# Fitting a nanobody to an ArsR/SmtB family transcription factor

The surface in question is a mostly helical patch, mixing leucines with polar and charged side chains, on an ArsR/SmtB family transcription factor from Fibrella forsythiae. The binder is a 121-residue nanobody. All structures and binding effects here are computed, and none is measured.

Target sequence: MPYQPTSTFEQAAYLLKGIAHPLRMQILKLLEQTPGLSVTDLMDRLQAEQSLVSHHLTRMRRKGLVVAEREGKNAYYSLSDQRFVTIIDLILDSRQLKALLGKAARGLAT

Starting nanobody: QVQLQESGGGVVGPGGSLRLACAFSGRTDGIFVIAWFRQTPGEERDFVAAIFWSSGITSYGDFVEGRFTITRDNAKNTVNLQMNFLKPEDTADYYCAAFEIPGFEVTAQYWGQGTQVTVSS

Folding the sequences together gives this model.
């Protein structure tokens, strides 16, 4: 019996809308590299206020982009699916990445 | 700090192949991209290929035209550049570099010493 899910594009669009924010993209990249970060860990790495980071994490968790595990009074966040970061990297695999690295290579300070 | 060492350069005829390797050591806390650049005397370094270390997503310079393939081995901390269908225009010093790009800005870069590739007719 053949199976072809015809509604997958609506679900894909919903998830992409959830990713489409600069701070959320940075959060996802950090969690790919280091799973299990607290709000404080993310604040420090993002140079962002607690309320802003918590706001985005709450929305991202509700949309299924991250999962939270509680340990004591702290919550620790991880990616729910590695594919969310793959999408971000494909977008960053644009002319802009080539220009960014090329500019750095030409204007070197070690 | 990150240290890089290239190997695999040499002399090959037109249409030939070479495989460059970049071994790196050290730790980085940021988003980490490894790239290959090439340079001929009197010219600026030219972008060849890059790979996001953690995801494996790749990018190539326009002149590559599908002839080169960048790959990584996370277990061995190595990046390889398979170079096929080489042309005399590919003759250059090839450099491996590592970039930390938190927030899509380069905050640190590390360079190898280079390996010479010569394509002679």
């Amino acid at each position: 019996m053949p199976y072809q899910p015809t509604s997958t594009f609506e679900q894909a669009a919903y998830l992409l809308k959830g990713i489409a924010h600069p701070l959320r993209m940075q959060i996802l990249k950090l969690l790919e590299q280091t799973p299990g970060l607290s709000v404080t860990d993310l604040m420090d790495r993002l140079q962002a206020e607690q309320s802003l980071v918590s706001h985005h994490l709450t929305r991202m968790r509700r949309k299924g982009l991250v999962v939270a595990e509680r340990e004591g009074k702290n919550a620790y966040y991880s990616l729910s699916d590695q594919r969310f970061v793959t999408i971000i990297d494909l977008i960053l695999d644009s002319r802009q990445l080539k220009a960014l690295l090329g500019k750095a290579a030409r204007g070197l300070a070690t | 700090q990150v240290q890089l060492q290239e190997s695999g350069g040499g002399v090959v005829g037109p249409g030939g192949s070479l495989r460059l390797a970049c071994a790196f050591s050290g730790r980085t806390d940021g988003i980490f991209v490894i790239a290959w650049f090439r340079q001929t005397p009197g010219e600026e370094r030219d972008f060849v290929a890059a790979i996001f270390w953690s995801s494996g997503i790749t990018s190539y310079g326009d002149f590559v035209e599908g002839r080169f393939t960048i790959t990584r081995d996370n277990a061995k901390n190595t990046v390889n550049l398979q170079m096929n269908f080489l042309k005399p225009e590919d003759t250059a010093d090839y450099y491996c570099a590592a970039f930390e790009i938190p927030g899509f800005e380069v905050t640190a870069q590390y360079w190898g010493q280079g390996t010479q590739v010569t394509v002679s007719s």

Numbering runs sequentially along each chain, without an antibody scheme. Each step edits the nanobody and is compared with the baseline, the best design so far.

## Step 1: V106L

V106L lengthens a CDR3 valine. The starting design has no reliable pose, so its residues have no assignable contacts. All told, the variant is predicted to bind more weakly. It also lacks a dependable pose, leaving the loss unexplained.

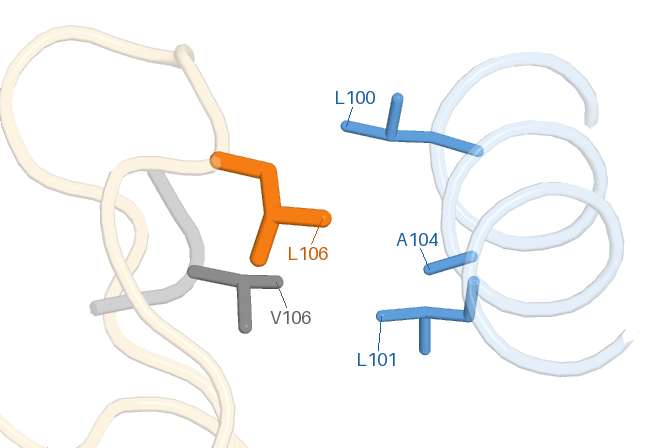
V106L near target Leu100, Leu101 and Ala104, with the old side chain gray, the new one orange and target residues blue. The close-ups each come from a single predicted structure, whose polar contacts are dashed; some don't hold up in repeat predictions, and the text doesn't count them.

## Step 2: F104R

F104R trades a CDR3 aromatic ring, its partners unknown, for a positive charge. With arginine introduced, predicted affinity falls. The placement stays uncertain, so no particular contact can be blamed.

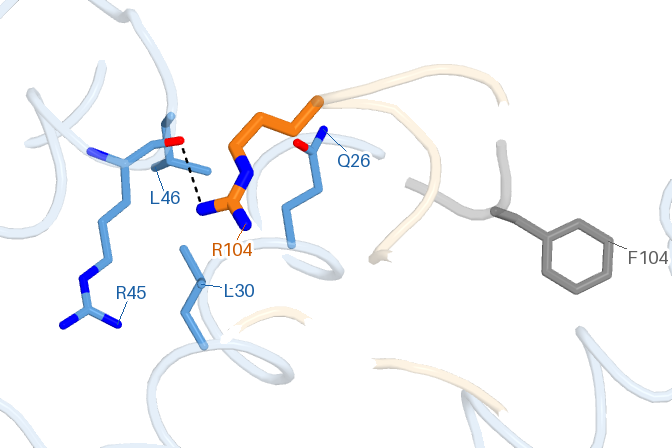
F104R with target Gln26, Leu30, Arg45 and Leu46.

## Step 3: E105V and V106Y

These edits remove an acid and add a ring at neighboring CDR3 positions, neither with defined contacts. The variant is modelled to engage the target less strongly than the baseline. No clear pose emerges, and the two effects cannot be separated.

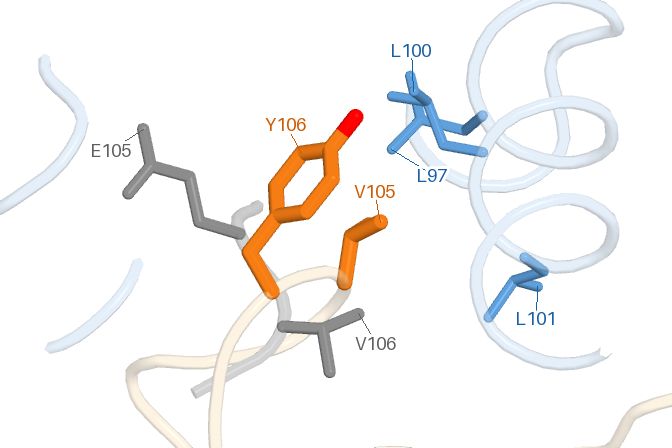
E105V and V106Y with target Leu97, Leu100 and Leu101.

## Step 4: A35L

A35L enlarges a CDR1 alanine with no established partner. In this variant, the computed interaction is weakened. This position usually faces into the nanobody fold, so crowding is possible, but there is no trustworthy complex to check.

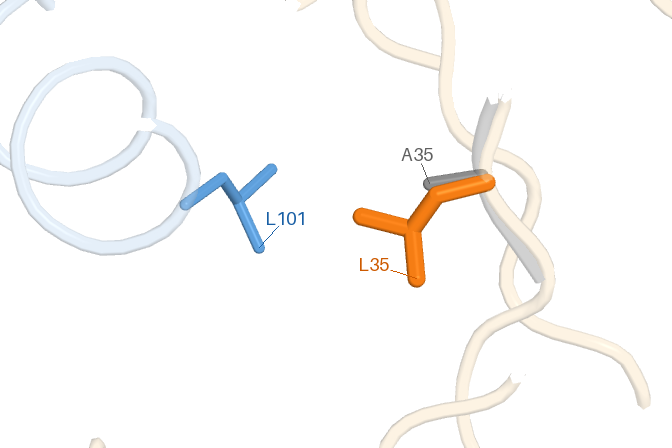
A35L beside target Leu101.

## Step 5: I31H and F52K

Two hydrophobic residues without assigned contacts, in CDR1 and CDR2 respectively, become polar. Against the baseline, the variant ranks lower for predicted binding. Its pose is unresolved too, and the starting design stays the baseline.

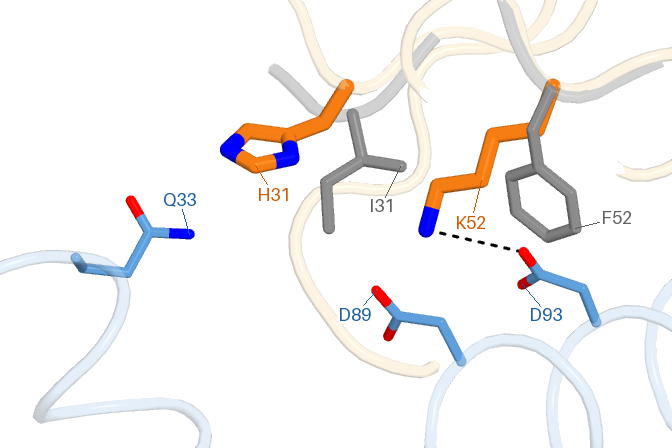
I31H and F52K with target Gln33, Asp89 and Asp93.

## Step 6: S59N

S59N replaces a CDR2 serine, also without known partners, with an amide. With asparagine installed, the nanobody is expected to be a better binder, and the edit is kept.

A credible pose now appears. Asn59 hydrogen-bonds to the backbone of target Ser94 and rests against target Ser94 and Leu97. Its extra reach plausibly helps anchor CDR2.

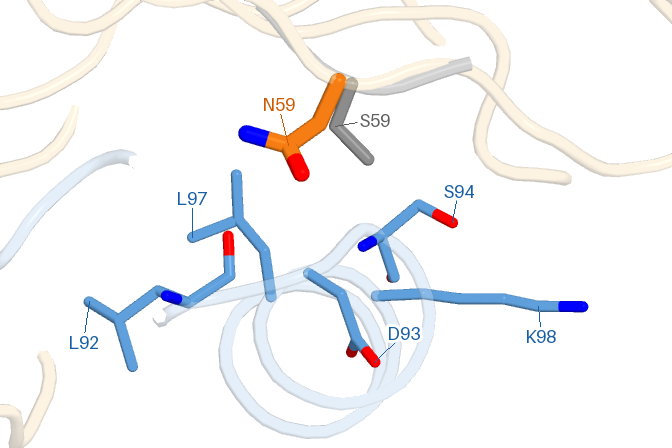
S59N with target Leu92, Asp93, Ser94, Leu97 and Lys98.

## Step 7: F52Y and P102D

F52Y adds a hydroxyl to a CDR2 ring lying against target Asp89, Leu92 and Leu97. P102D puts an acid in place of a CDR3 proline touching target Leu30. Overall, the variant is predicted to bind far more weakly.

The pose is no longer reliable. Both edits bring polar atoms toward leucines, and removing proline may loosen the loop, so either could be responsible.

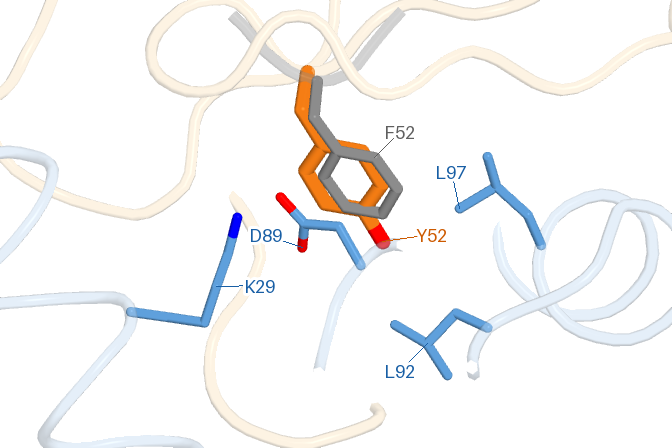
F52Y with target Lys29, Asp89, Leu92 and Leu97.

## Step 8: I57Y and N59D

In CDR2, Ile57 sits against target Thr86, Asp89 and Leu90, while Asn59 bonds to the target's Ser94 backbone. With I57Y and N59D introduced, predicted affinity falls sharply.

No convincing pose survives. Tyrosine may be too bulky, or aspartate, which cannot donate a side-chain hydrogen bond, may suit this acidic stretch of the target poorly.

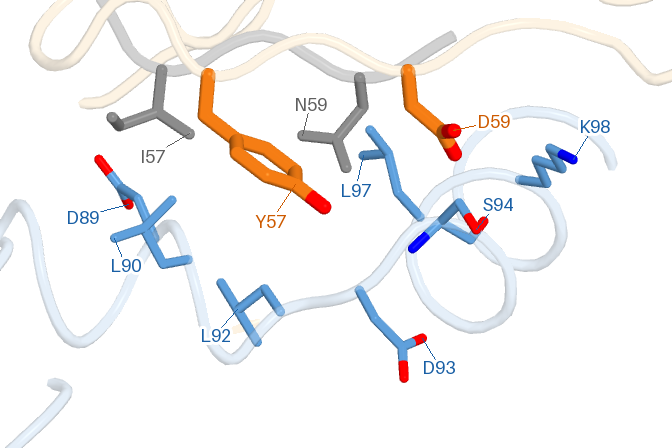
I57Y and N59D with target Asp89, Leu90, Asp93 and Ser94.

## Step 9: I57V and G103I

I57V trims the side chain on target Thr86, Asp89 and Leu90, and G103I enlarges a CDR3 glycine that only grazes target Gln26. The variant is modelled to engage the target more strongly than the baseline, and both edits carry forward.

Val57 keeps target Asp89 and Leu90 but gives up Thr86, while Ile103 settles against target Gln26. The added CDR3 packing is an attractive explanation, though neither edit is isolated.

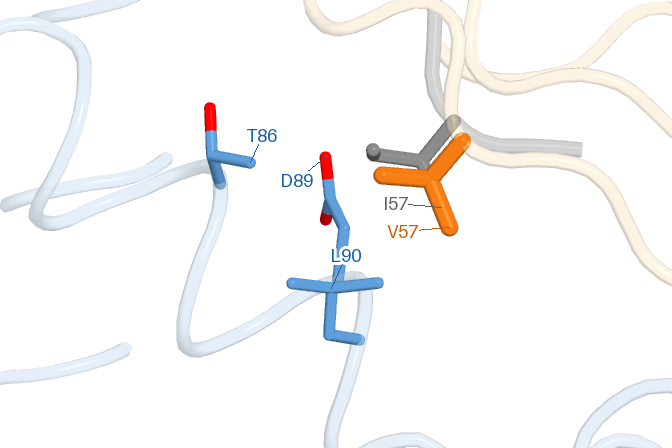
I57V with target Thr86, Asp89 and Leu90.

## Step 10: G30L

G30L adds a side chain to a CDR1 glycine whose backbone hydrogen-bonds to target Gln33. In this variant, the computed interaction is greatly weakened and the pose becomes uncertain. CDR1, as it stands here, may lack the room or backbone freedom for leucine.

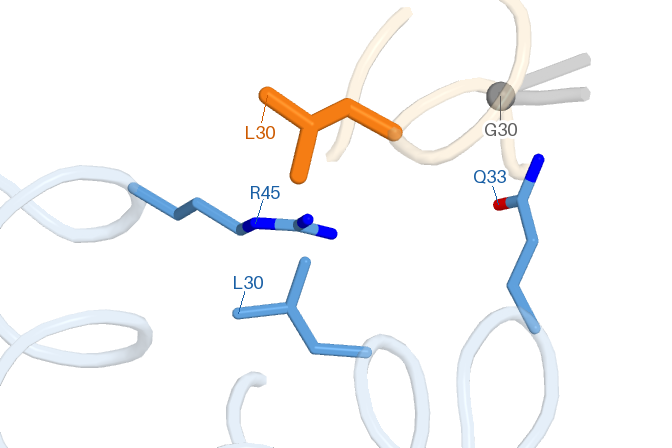
G30L with target Leu30, Gln33 and Arg45.

## Step 11: F32G

F32G removes a CDR1 ring that leans on target Lys29 and Gln33. Benchmarked against the baseline, the variant ranks higher for predicted binding and takes its place.

Gly32 makes no steady contact. The bond from binder Gly30 to target Gln33 also goes, as does the packing of binder Ile101 on target Leu100. These losses do not explain a gain; perhaps a smaller, more flexible CDR1 lets the other loops seat better.

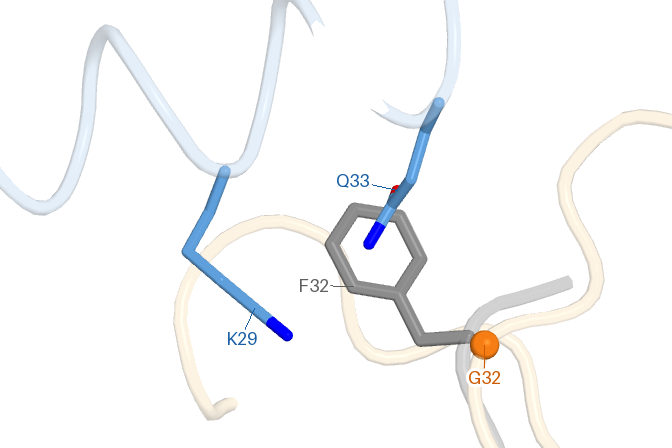
F32G with target Lys29 and Gln33.

## Step 12: V33Y and V106R

Val33 in CDR1 just brushes target Leu101, and Val106 in CDR3 lies on target Leu100 and Ala104. With V33Y and V106R installed, the nanobody is expected to be a much poorer binder.

A reliable pose is lost. Both edits add bulk against a nonpolar helix face, and arginine adds charge as well. Every larger residue tried at 106 belongs to a losing variant, suggesting limited space.

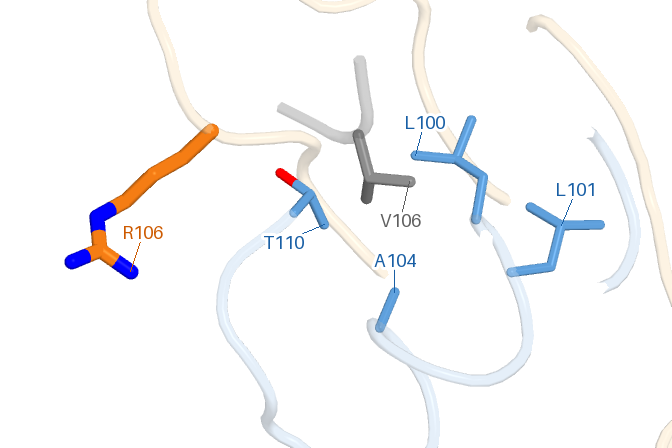
V106R with target Leu100, Leu101, Ala104 and Thr110.

## Step 13: S55N

S55N enlarges a CDR2 serine that touches target Thr86 and hydrogen-bonds to target Asp89. On balance, the variant is predicted to bind more weakly.

Asn55 keeps both contacts, but others shift. Binder Ser54 and Asn59 gain hydrogen bonds to target Glu32 and Ser94, respectively, and binder Phe104 trades target Gln96 for Lys29. The salt bridge from binder Asp62 to target Lys98 disappears. The larger residue may nudge the whole nanobody, costing more than the new bonds return.

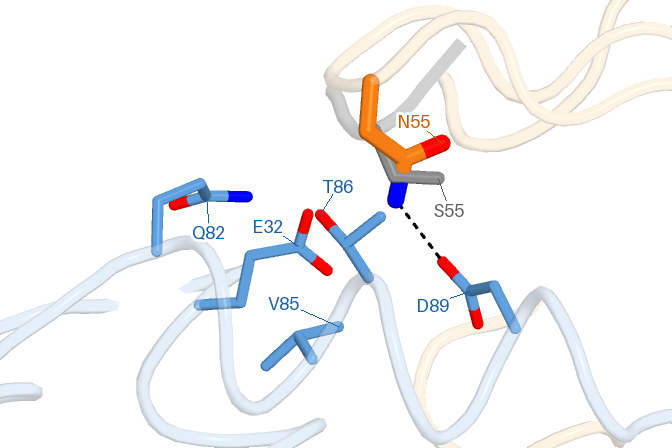
S55N with target Glu32, Thr86 and Asp89.

## Step 14: A50E

A50E charges a CDR2 position in light contact with target Leu97 and Leu101. With glutamate introduced, predicted affinity drops steeply and no firm pose remains. Burying a carboxylate against two leucines, which offer it no partner, is the likely cost.

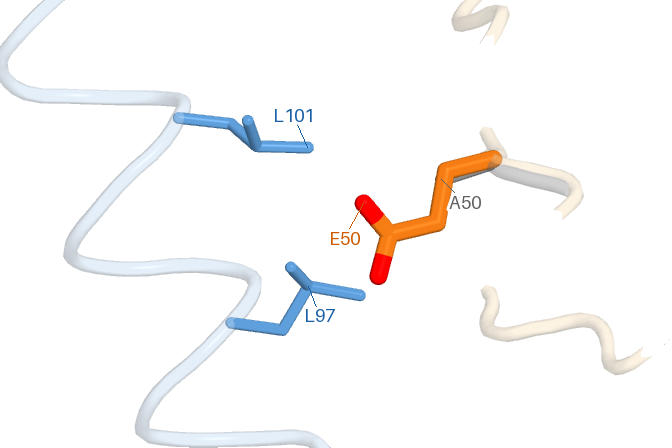
A50E with target Leu97 and Leu101.

## Step 15: G30L and S54R

Gly30 in CDR1 now only skims target Gln33, and Ser54 in CDR2 rests on target Glu32. The variant carrying G30L and S54R is modelled to engage the target more strongly, and becomes the baseline.

Binder Leu30 packs against target Gln33, Arg54 spans target Glu32 and Gln33, and binder Ile101 regains target Leu100. Arginine could complement the acid, although no salt bridge is seen. G30L alone loses in step 10, so either the removal of binder Phe32 or the new arginine may change what this position tolerates.

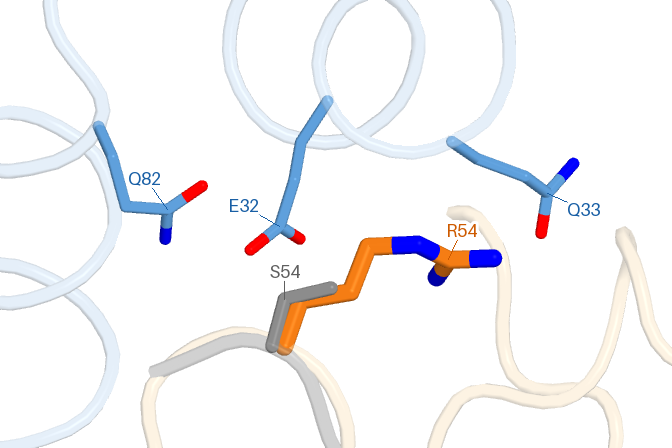
S54R with target Glu32, Gln33 and Gln82.

## Step 16: D29A and F99L

D29A shortens a CDR1 residue at the fringe of target Gln33, and F99L replaces a CDR3 ring covering target Leu101 and Ala104. In this variant, the computed interaction is much weakened.

Ala29 remains marginal, while Leu99 reaches only target Leu101. Binder Ile101 loses target Leu100, although framework Phe47 picks up target Leu101. Thinner coverage of this helix seems the likelier cause, but D29A could also alter CDR1's shape.

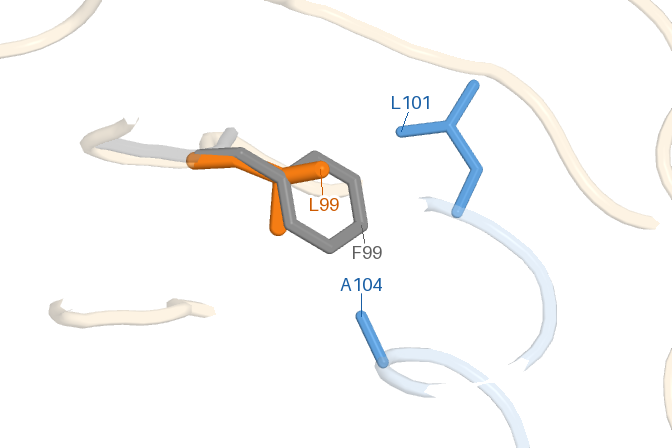
F99L with target Leu101 and Ala104.

## Step 17: L30S and R54S

Serines replace binder Leu30, which lies on target Gln33, and Arg54, which covers target Glu32 and Gln33. Set against the baseline, the variant ranks lower for predicted binding.

Ser30 makes a backbone hydrogen bond to target Gln33, Ser54 touches only target Glu32, and binder Ile101 again loses target Leu100. The longer pair seems to offer more than that bond, though their shares are unknown.

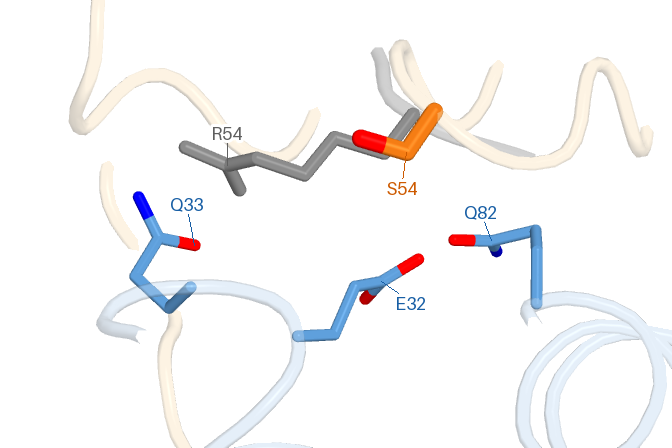
R54S with target Glu32, Gln33 and Gln82.

## Step 18: I103S

I103S shrinks the CDR3 side chain now nestled against target Gln26 and Leu30. With serine installed, the nanobody is expected to be a poorer binder.

Ser103 scarcely reaches either partner, while binder Phe99 and Ile101 lose target Ala104 and Leu100, respectively. This single edit suggests that isoleucine both fills its own patch and braces the rest of CDR3.

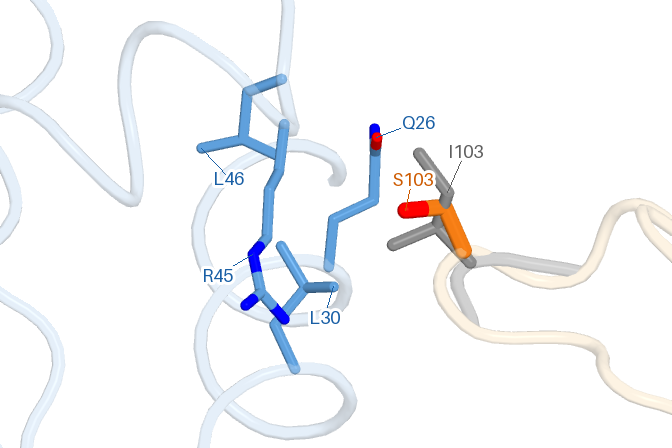
I103S with target Gln26, Leu30, Arg45 and Leu46.

## What this target wants

The best design comes from step 15 and carries G30L, F32G, S54R, I57V, S59N and G103I. It is predicted to bind far better than the start, with a confidently modelled interface.

Final nanobody: QVQLQESGGGVVGPGGSLRLACAFSGRTDLIGVIAWFRQTPGEERDFVAAIFWRSGVTNYGDFVEGRFTITRDNAKNTVNLQMNFLKPEDTADYYCAAFEIPIFEVTAQYWGQGTQVTVSS

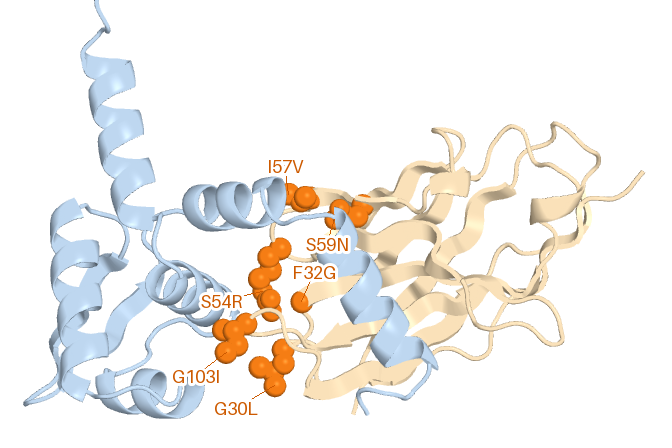
The final complex, with the target pale blue, the binder pale orange and side chains that differ from the start as orange spheres.

The predictions favor close hydrophobic coverage of target Leu97, Leu100, Leu101 and Ala104. Binder Phe52, Phe99 and Phe104 supply rings, Ile101 and Val106 add aliphatic packing, and framework Phe37 and Trp111 extend the cover to target Ala105. Target Gln26 and Leu30 are better served by isoleucine than serine at binder position 103.

Around that core, the models favor compact Ser55 and Val57 against target Asp89, Asn59 beside target Ser94, and framework Asp62 paired with target Lys98. At target Glu32 and Gln33, they prefer binder Leu30 and Arg54 together, with glycine at binder position 32.

The predictions argue against charge facing the leucines, most clearly at binder position 50, and against extra bulk at 35, 55 or 106. They also discourage carrying an edit between designs without its context, since leucine at binder position 30 fares well only once its surroundings have changed.